Designing a minibinder against a bacterial DUF3368 domain-containing protein

The starting design is a 68-residue minibinder that lays its first and third helices against a DUF3368 domain-containing protein from bacteria. The structures and the effects on binding described here are all inferred by computation, and none has been observed in an experiment.

Target sequence: MIVSIADTGPLLHLHEAGVLHLLPLFAKVHVPSVVFQELQKHAPDIFNPDAIPWLTVFALTEKQERRARSWIEAGVIDRGEAGALALAEEQRKTQEIWFLTDDAAARLLAESLGIEVHGSLGVVLFAASQGLIGREEAERALRKLKESSLWLSTKVFASAWSALDEFFPKTG

Starting binder: SARERAYRRLRKAFRTLVRLRGEGPSPANKREGRRTRAVLRELAGDPDDDVRQLSALFFPYVTRFLAQ

Structure prediction before any mutation:
Amino acid sequence: MIVSIADTGPLLHLHEAGVLHLLPLFAKVHVPSVVFQELQKHAPDIFNPDAIPWLTVFALTEKQERRARSWIEAGVIDRGEAGALALAEEQRKTQEIWFLTDDAAARLLAESLGIEVHGSLGVVLFAASQGLIGREEAERALRKLKESSLWLSTKVFASAWSALDEFFPKTG
Amino acid sequence: SARERAYRRLRKAFRTLVRLRGEGPSPANKREGRRTRAVLRELAGDPDDDVRQLSALFFPYVTRFLAQ
Repeated sequence: MIVSIADTGPLLHLHEAGVLHLLPLFAKVHVPSVVFQELQKHAPDIFNPDAIPWLTVFALTEKQERRARSWIEAGVIDRGEAGALALAEEQRKTQEIWFLTDDAAARLLAESLGIEVHGSLGVVLFAASQGLIGREEAERALRKLKESSLWLSTKVFASAWSALDEFFPKTG
Repeated sequence: SARERAYRRLRKAFRTLVRLRGEGPSPANKREGRRTRAVLRELAGDPDDDVRQLSALFFPYVTRFLAQ
């Protein structure tokens, strides 16, 4: 099981694409309190303790809050991203983790810290690569992500689509 | 204030690196990367500890970008 520390974006985008259920198939999902509060505001029927028992909410320590605040005050990432990244920076010390974000700035900061980063698209592609979903389900998920609030360039979408040919090769 | 000016420079440098990461290394983008590296090097001497730490954090990334 991979520990995935999530920002708000990927969880909302995966929900919009109808594939939020893919995460607990291969990951334990951790979020800081600020991200959980944002999720509850956007989708309260989905993000509540009874509906998502596989999602663990963490209160940041004072040290983690100070760490996140320094990034927020510098204007490099927002509150949710900063909280999730501070949590990831600490939890990677004791376990293998992924930082989940769909934000380019948060991705660059996390990568600069040496943290492995994935987004909503990466979750779908990983699930497909592991045989957790078939080609038709993966294609539907990619189309729904393209139609979601997630911004995907034409090049990124085409690359993701082409990766399915590698996961589901045709026999000749 | 001096701290506010340093943060504006740091933020601009960071947002430039975010864009360069998305576009990839080209001769034009490498020139912009070198200018950004110079800004980060200057900010590494800033009196503010958070400015120094963030500038030092981004510096290895720009170095790797330029090596591509």

The site consists of two helical stretches of the target, roughly Arg67 to Ala74 and Ala104 to Leu113, plus the loop residues Gly75 and Val76. On binder helix 1, Phe14 and Val18 cover a nonpolar patch around the target's Ala105 and Leu108. To one side, binder Tyr7 and Arg11 meet the target at Glu73 to Gly75, while binder Arg3 and Arg21 form salt bridges with target Glu73 and Glu111, respectively. Helix 3 sets Leu57, Phe58 and Tyr61 along the target's Leu108, Leu109, Ser112 and Leu113. Each variant is compared with the parent sequence, meaning the best design up to that point.

The first swap is L57K, at a binder leucine that rests on target Ser112 and Leu113. The variant ranks far worse. No reliable bound arrangement emerges, plausibly because lysine brings a charge to a spot suited to a nonpolar side chain.

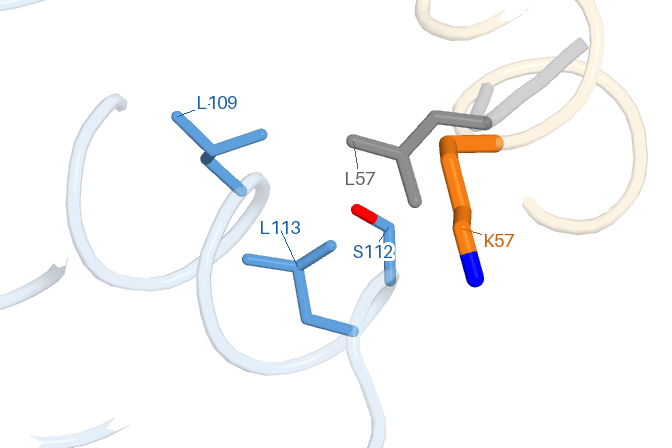
L57K beside target Leu109, Ser112 and Leu113, with the old side chain in gray, the new one in orange and target residues in blue. These views use one predicted model apiece and draw its polar contacts as dashes; the description keeps to bonds found in a majority of the models.

F58K/Y61L replaces two helix 3 aromatics, which lie against target Leu109 and Leu108, respectively. The pair is predicted to be strongly deleterious, and the binder cannot be placed with confidence. A lysine among leucines is a likely problem, though this variant cannot separate the two swaps.

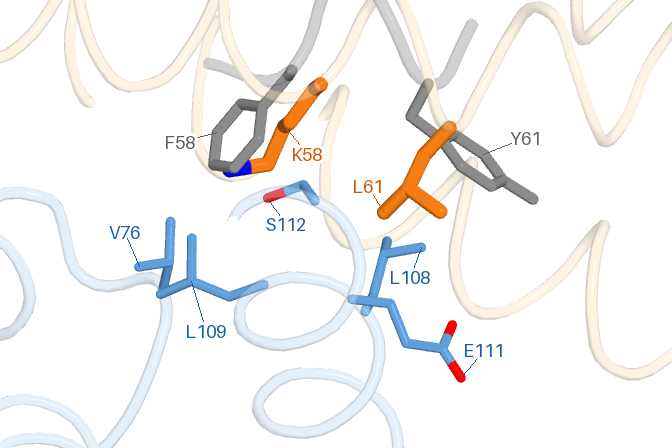
F58K/Y61L with target Val76, Leu108, Leu109, Glu111 and Ser112.

Y7R changes the helix 1 tyrosine that leans on target Glu73 and Ala74. It ranks far better and becomes the parent sequence. Arg7 only grazes target Ser70, Glu73 and Ala74, while binder Phe58 gains contact with target Ser112. The binder also loses the Arg3 salt bridge and a hydrogen bond from Arg11 to the target's Ala74 backbone. A positive charge near Glu73 may be favorable, but the contacts alone do not explain so large a gain.

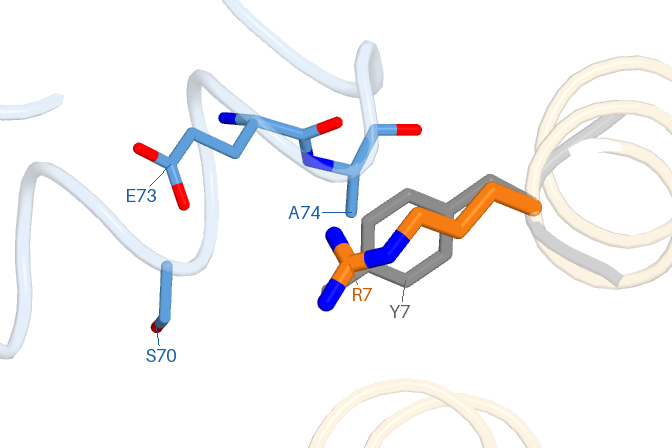
Y7R near target Ser70, Glu73 and Ala74.

D50H/F58Q alters an aspartate that brushes target Ser70 and the phenylalanine now seated on target Leu109 and Ser112. Together the swaps are expected to hurt badly. The model finds no dependable way to seat the binder. Trading a nonpolar ring for a polar amide could account for that, although His50 may contribute.

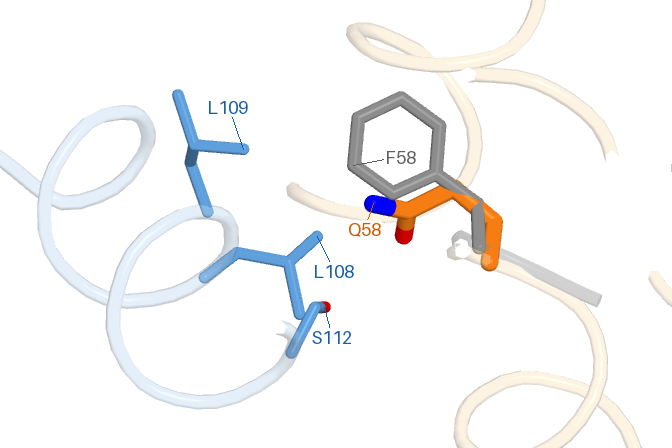
F58Q, with the variant laid onto the earlier design's pose, near target Leu108, Leu109 and Ser112.

R21I removes an arginine that pairs with target Glu111 but also lies against the like-charged target Arg107. This variant ranks worse. Ile21 and binder Leu17 both reach target Leu108, and binder Tyr61 adds contacts at target Glu111 and Ser112, while binder Phe14 leaves target Leu109 and Phe58 leaves Ser112. The salt bridge may be worth more than the added packing.

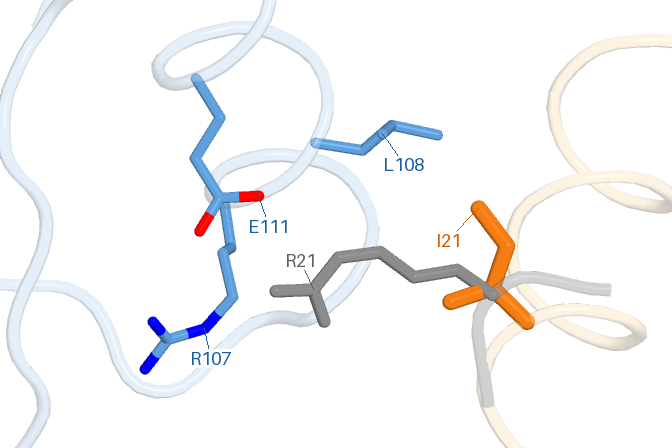
R21I among target Arg107, Leu108 and Glu111.

R11K/L57I makes two conservative swaps, at the arginine on target Gly75 and the leucine on target Ser112 and Leu113. The combination is predicted to be deleterious. Both new residues keep those partners, but binder Phe58 loses target Ser112, and binder Asp50 comes close to the similarly negative target Glu73. Small changes of shape may shift how the binder sits.

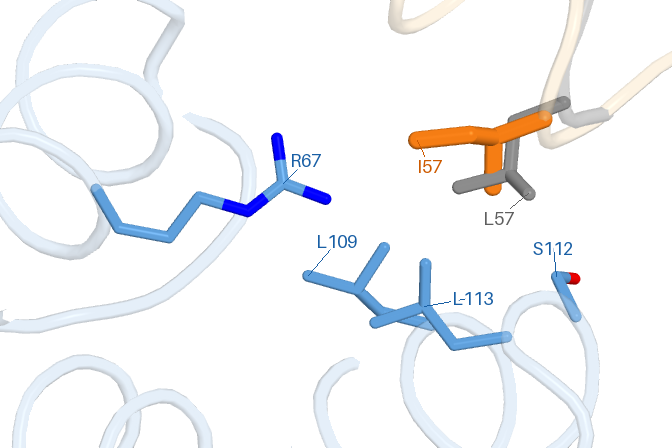
L57I with target Arg67, Leu109, Ser112 and Leu113.

In R11Y/D50Q, the residues replaced are the arginine against target Gly75 and the aspartate at the fringe of target Ser70. The result ranks far worse. Tyr11 still meets Gly75, and Gln50 packs against Ser70 and hydrogen-bonds to its backbone. Elsewhere the binder gains contacts at target Leu108 and Glu111, but its Phe14 loses target Leu109 and its Arg21 leaves target Arg107. The contacts give no clear explanation, though the loss of positive charge at position 11 may matter.

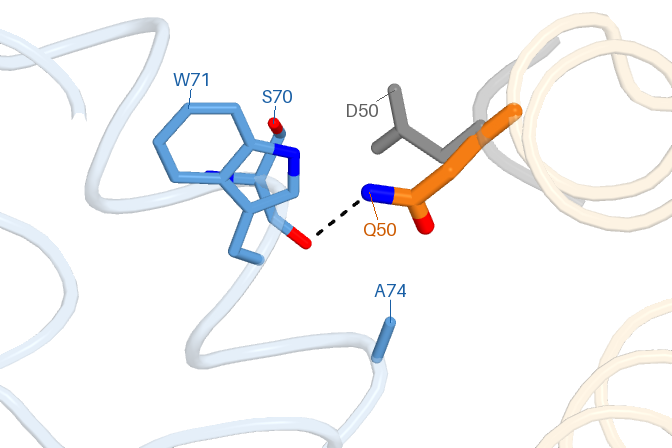
D50Q beside target Ser70, Trp71 and Ala74.

P60R/F65W changes two helix 3 residues that have no lasting contact with the target. The pair is expected to help, and it joins Y7R in the parent sequence. Neither new residue engages the target steadily, yet binder Arg21 and Phe58 gain packing on target Leu108, and binder Tyr61 on target Ser112. Proline lacks the backbone hydrogen that a regular helix needs, so its removal may let helix 3 settle better, but neither swap is tested alone.

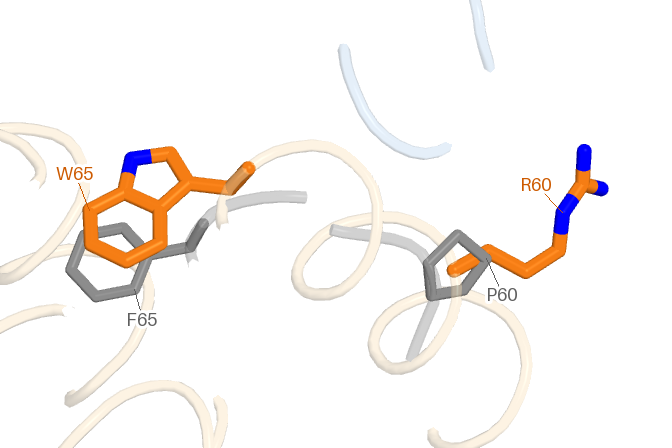
P60R/F65W on the binder, with no target residue near enough to be drawn.

F58Y adds a hydroxyl to the ring that now touches target Leu108, Leu109 and Ser112. It is predicted to be strongly deleterious. Tyr58 keeps both leucines but loses Ser112, which suggests that this largely nonpolar spot has little room for an extra polar group.

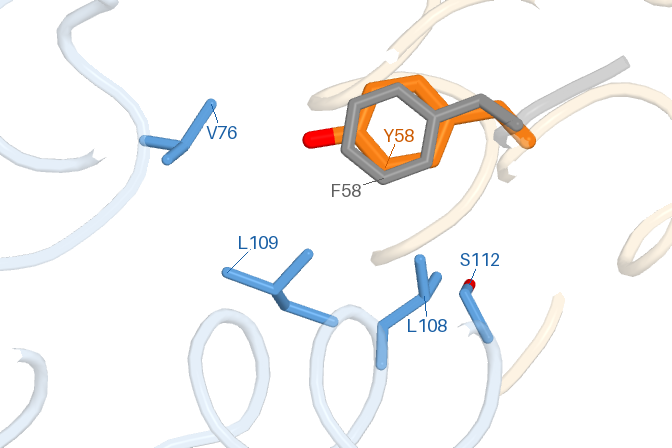
F58Y amid target Val76, Leu108, Leu109 and Ser112.

R15L/Y61L replaces an arginine that skims target Gly75 and the tyrosine lying on target Leu108 and Ser112. It ranks far worse than the parent sequence. Leu15 has no persistent partner, while Leu61 keeps both of the tyrosine's. Binder Arg11 trades packing on target Ala74 for a hydrogen bond to the Gly75 backbone, and binder Arg21 moves off target Arg107. Leucine may cover the surface less fully than a ring, though either swap could be responsible.

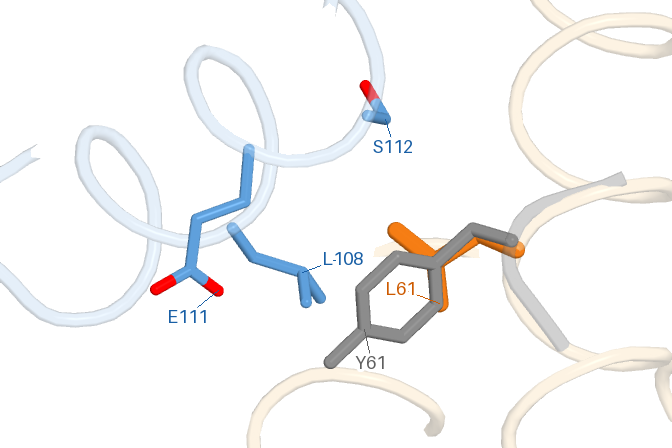
Y61L next to target Leu108, Glu111 and Ser112.

Y61I changes only that tyrosine over target Leu108 and Ser112. The swap is expected to hurt a great deal. Ile61 touches the same residues, but binder Arg11 again leaves target Ala74, and Arg21 leaves target Arg107. Simply being nonpolar seems insufficient here, and the tyrosine's reach, flat face or hydroxyl may be what counts.

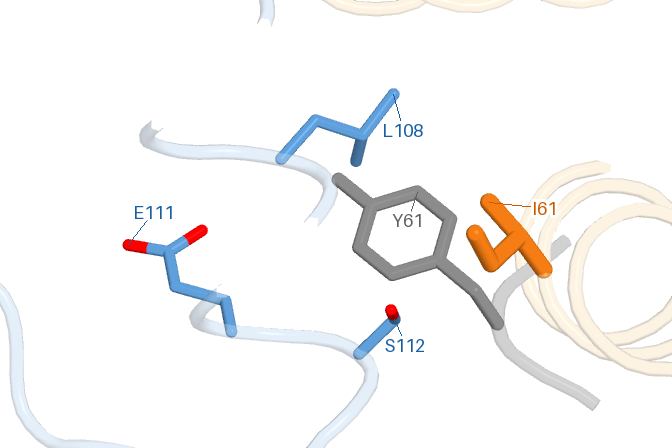
Y61I next to target Leu108, Glu111 and Ser112.

F58L puts a smaller nonpolar residue in place of the ring on target Leu108, Leu109 and Ser112. It is predicted to be neutral and is not carried forward. Leu58 makes only glancing contact with Leu108 and Ser112, while binder Leu54 shifts from target Trp71 to Val76. That repacking may compensate, and it appears that position 58 depends more on nonpolar character than on a ring.

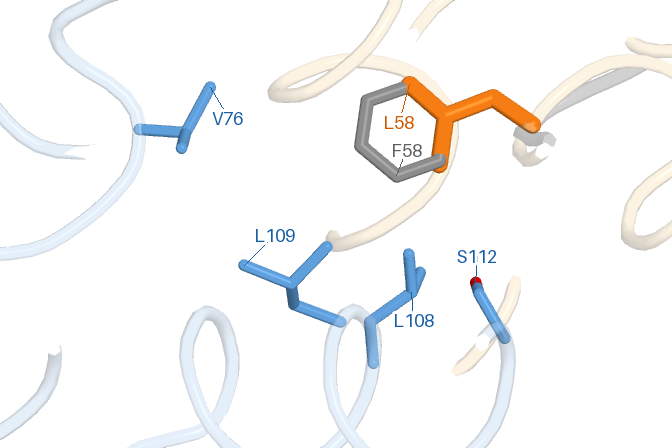
F58L amid target Val76, Leu108, Leu109 and Ser112.

Q53D swaps a helix 3 glutamine that just reaches target Arg67. The variant ranks about the same, so the parent sequence stays. Asp53 forms no stable contact, probably because it is too short to pair with that arginine.

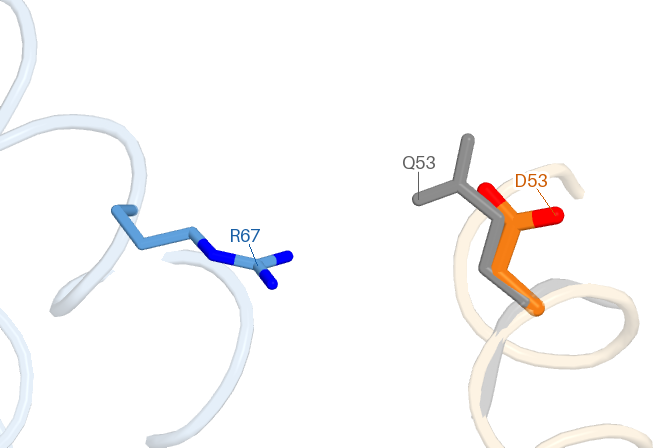
Q53D and target Arg67.

R7Y/R60P restores two starting residues while keeping Trp65. In the parent sequence, Arg7 hydrogen-bonds to the backbone of target Glu73, and Arg60 has no regular target partner. The reversal is predicted to be strongly deleterious. Tyr7 lies on target Glu73 and Ala74 again, and binder Arg11 regains its bond to the Ala74 backbone. On helix 3, however, Asp50, Leu54 and Phe58 lose their respective contacts with target Ser70, Trp71 and Ser112. This fits the earlier gain from Arg7 and a possible cost of proline in the helix.

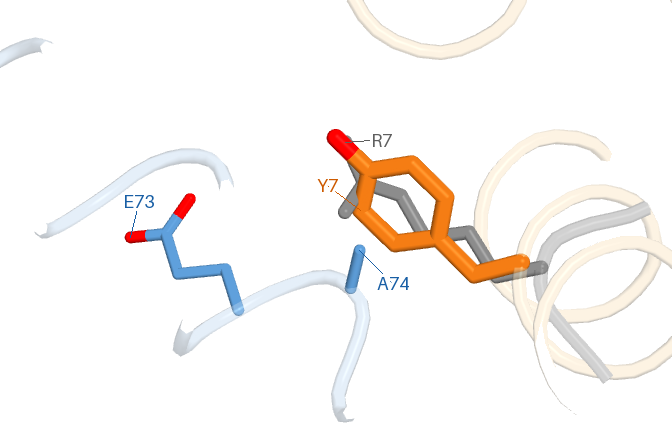
R7Y beside target Glu73 and Ala74.

F58P substitutes proline for the phenylalanine against target Leu108, Leu109 and Ser112. It ranks far worse, with no trustworthy model of the complex. Proline probably both removes the packing and distorts helix 3 where it meets the target.

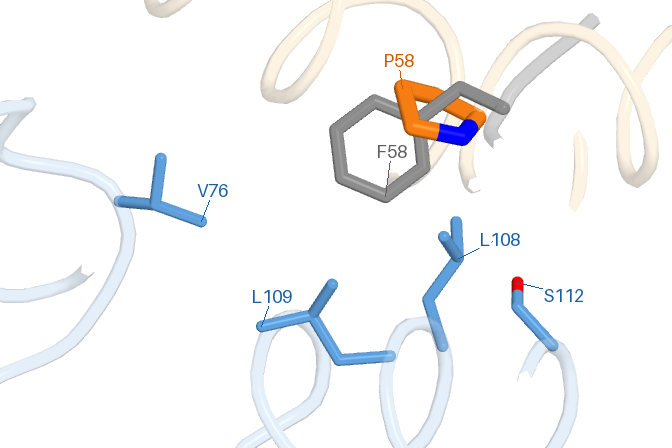
F58P with target Val76, Leu108, Leu109 and Ser112.

R7K/V18F changes the arginine bonded to the target's Glu73 backbone and the valine nestled against target Ala104, Ala105 and Leu108. These swaps are expected to hurt severely, and the binder's position becomes uncertain. Phenylalanine may be too bulky where the helices approach closely, but the lysine's share is unknown.

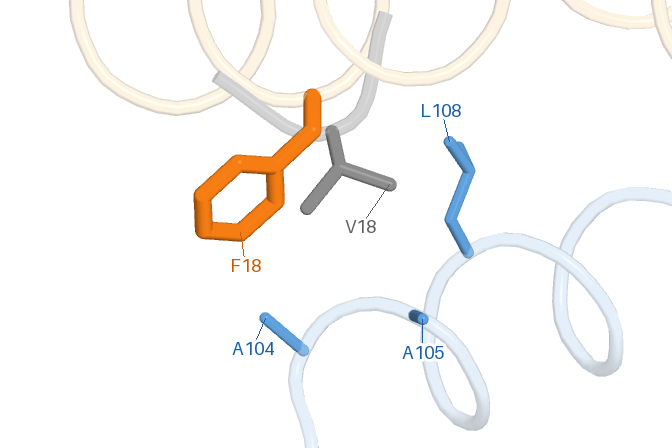
V18F facing target Ala104, Ala105 and Leu108.

A56K/L57I alters an alanine with no sustained target contact and the leucine on target Ser112 and Leu113. The variant ranks worse. Lys56 finds no steady partner and Ile57 keeps the leucine's, so the contacts do not explain the drop. Both variants containing L57I fall behind, hinting that branching next to the backbone fits poorly here, though neither isolates it.

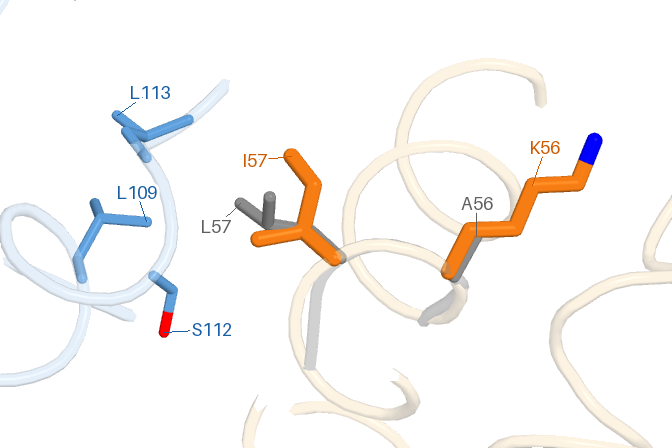
A56K/L57I near target Leu109, Ser112 and Leu113.

R15H/R64E replaces two arginines in light contact with the target, the first at Gly75 and the second at Glu111 and Ser112. The pair is predicted to be neutral, and the parent sequence is kept. His15 hydrogen-bonds to the Gly75 backbone, while Glu64 has no consistent contact. These edge positions may matter little, or their effects may cancel.

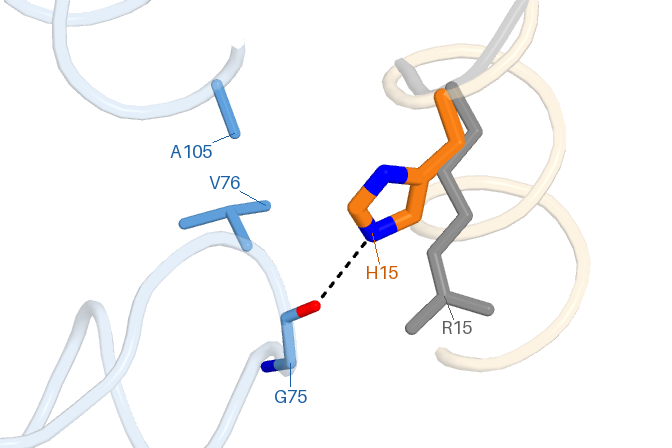
R15H beside target Gly75, Val76 and Ala105.

The best design overall is Y7R/P60R/F65W, which ranks far better than the start and has a confidently predicted interface.

Final binder: SARERARRRLRKAFRTLVRLRGEGPSPANKREGRRTRAVLRELAGDPDDDVRQLSALFFRYVTRWLAQ

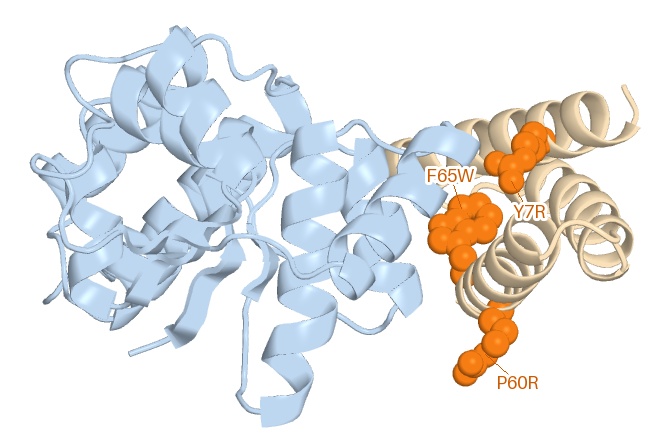
The whole final complex, with the target in pale blue, the binder in pale orange and the side chains changed by Y7R/P60R/F65W as orange spheres.

The predictions favor a binder that covers the target's nonpolar patch with closely fitting side chains. From helix 1, Phe14 and Val18 together cover target Val76, Ala104, Ala105 and Leu108. Phe14 is never varied, and the case for a small residue at 18 rests on a double swap. From helix 3, positions 57, 58 and 61 cover target Leu108, Leu109, Ser112 and Leu113. The preferred residues are leucine at 57, phenylalanine or leucine at 58, and tyrosine at 61.

Around that core, the models favor binder Arg7 near target Glu73 and binder Arg21 paired with target Glu111. The best design also keeps Arg11 on target Ala74 and Gly75, Asp50 bonded to target Ser70, and Leu54 on target Trp71. Binder Arg60 and Trp65 are expected to help as a pair, apparently indirectly. The predictions argue against lysine at 57, polar or charged groups at 58, aliphatic replacements at 21 or 61, and proline in this part of helix 3. They give no sign that extra hydrogen bonds at the rim are enough to improve a design.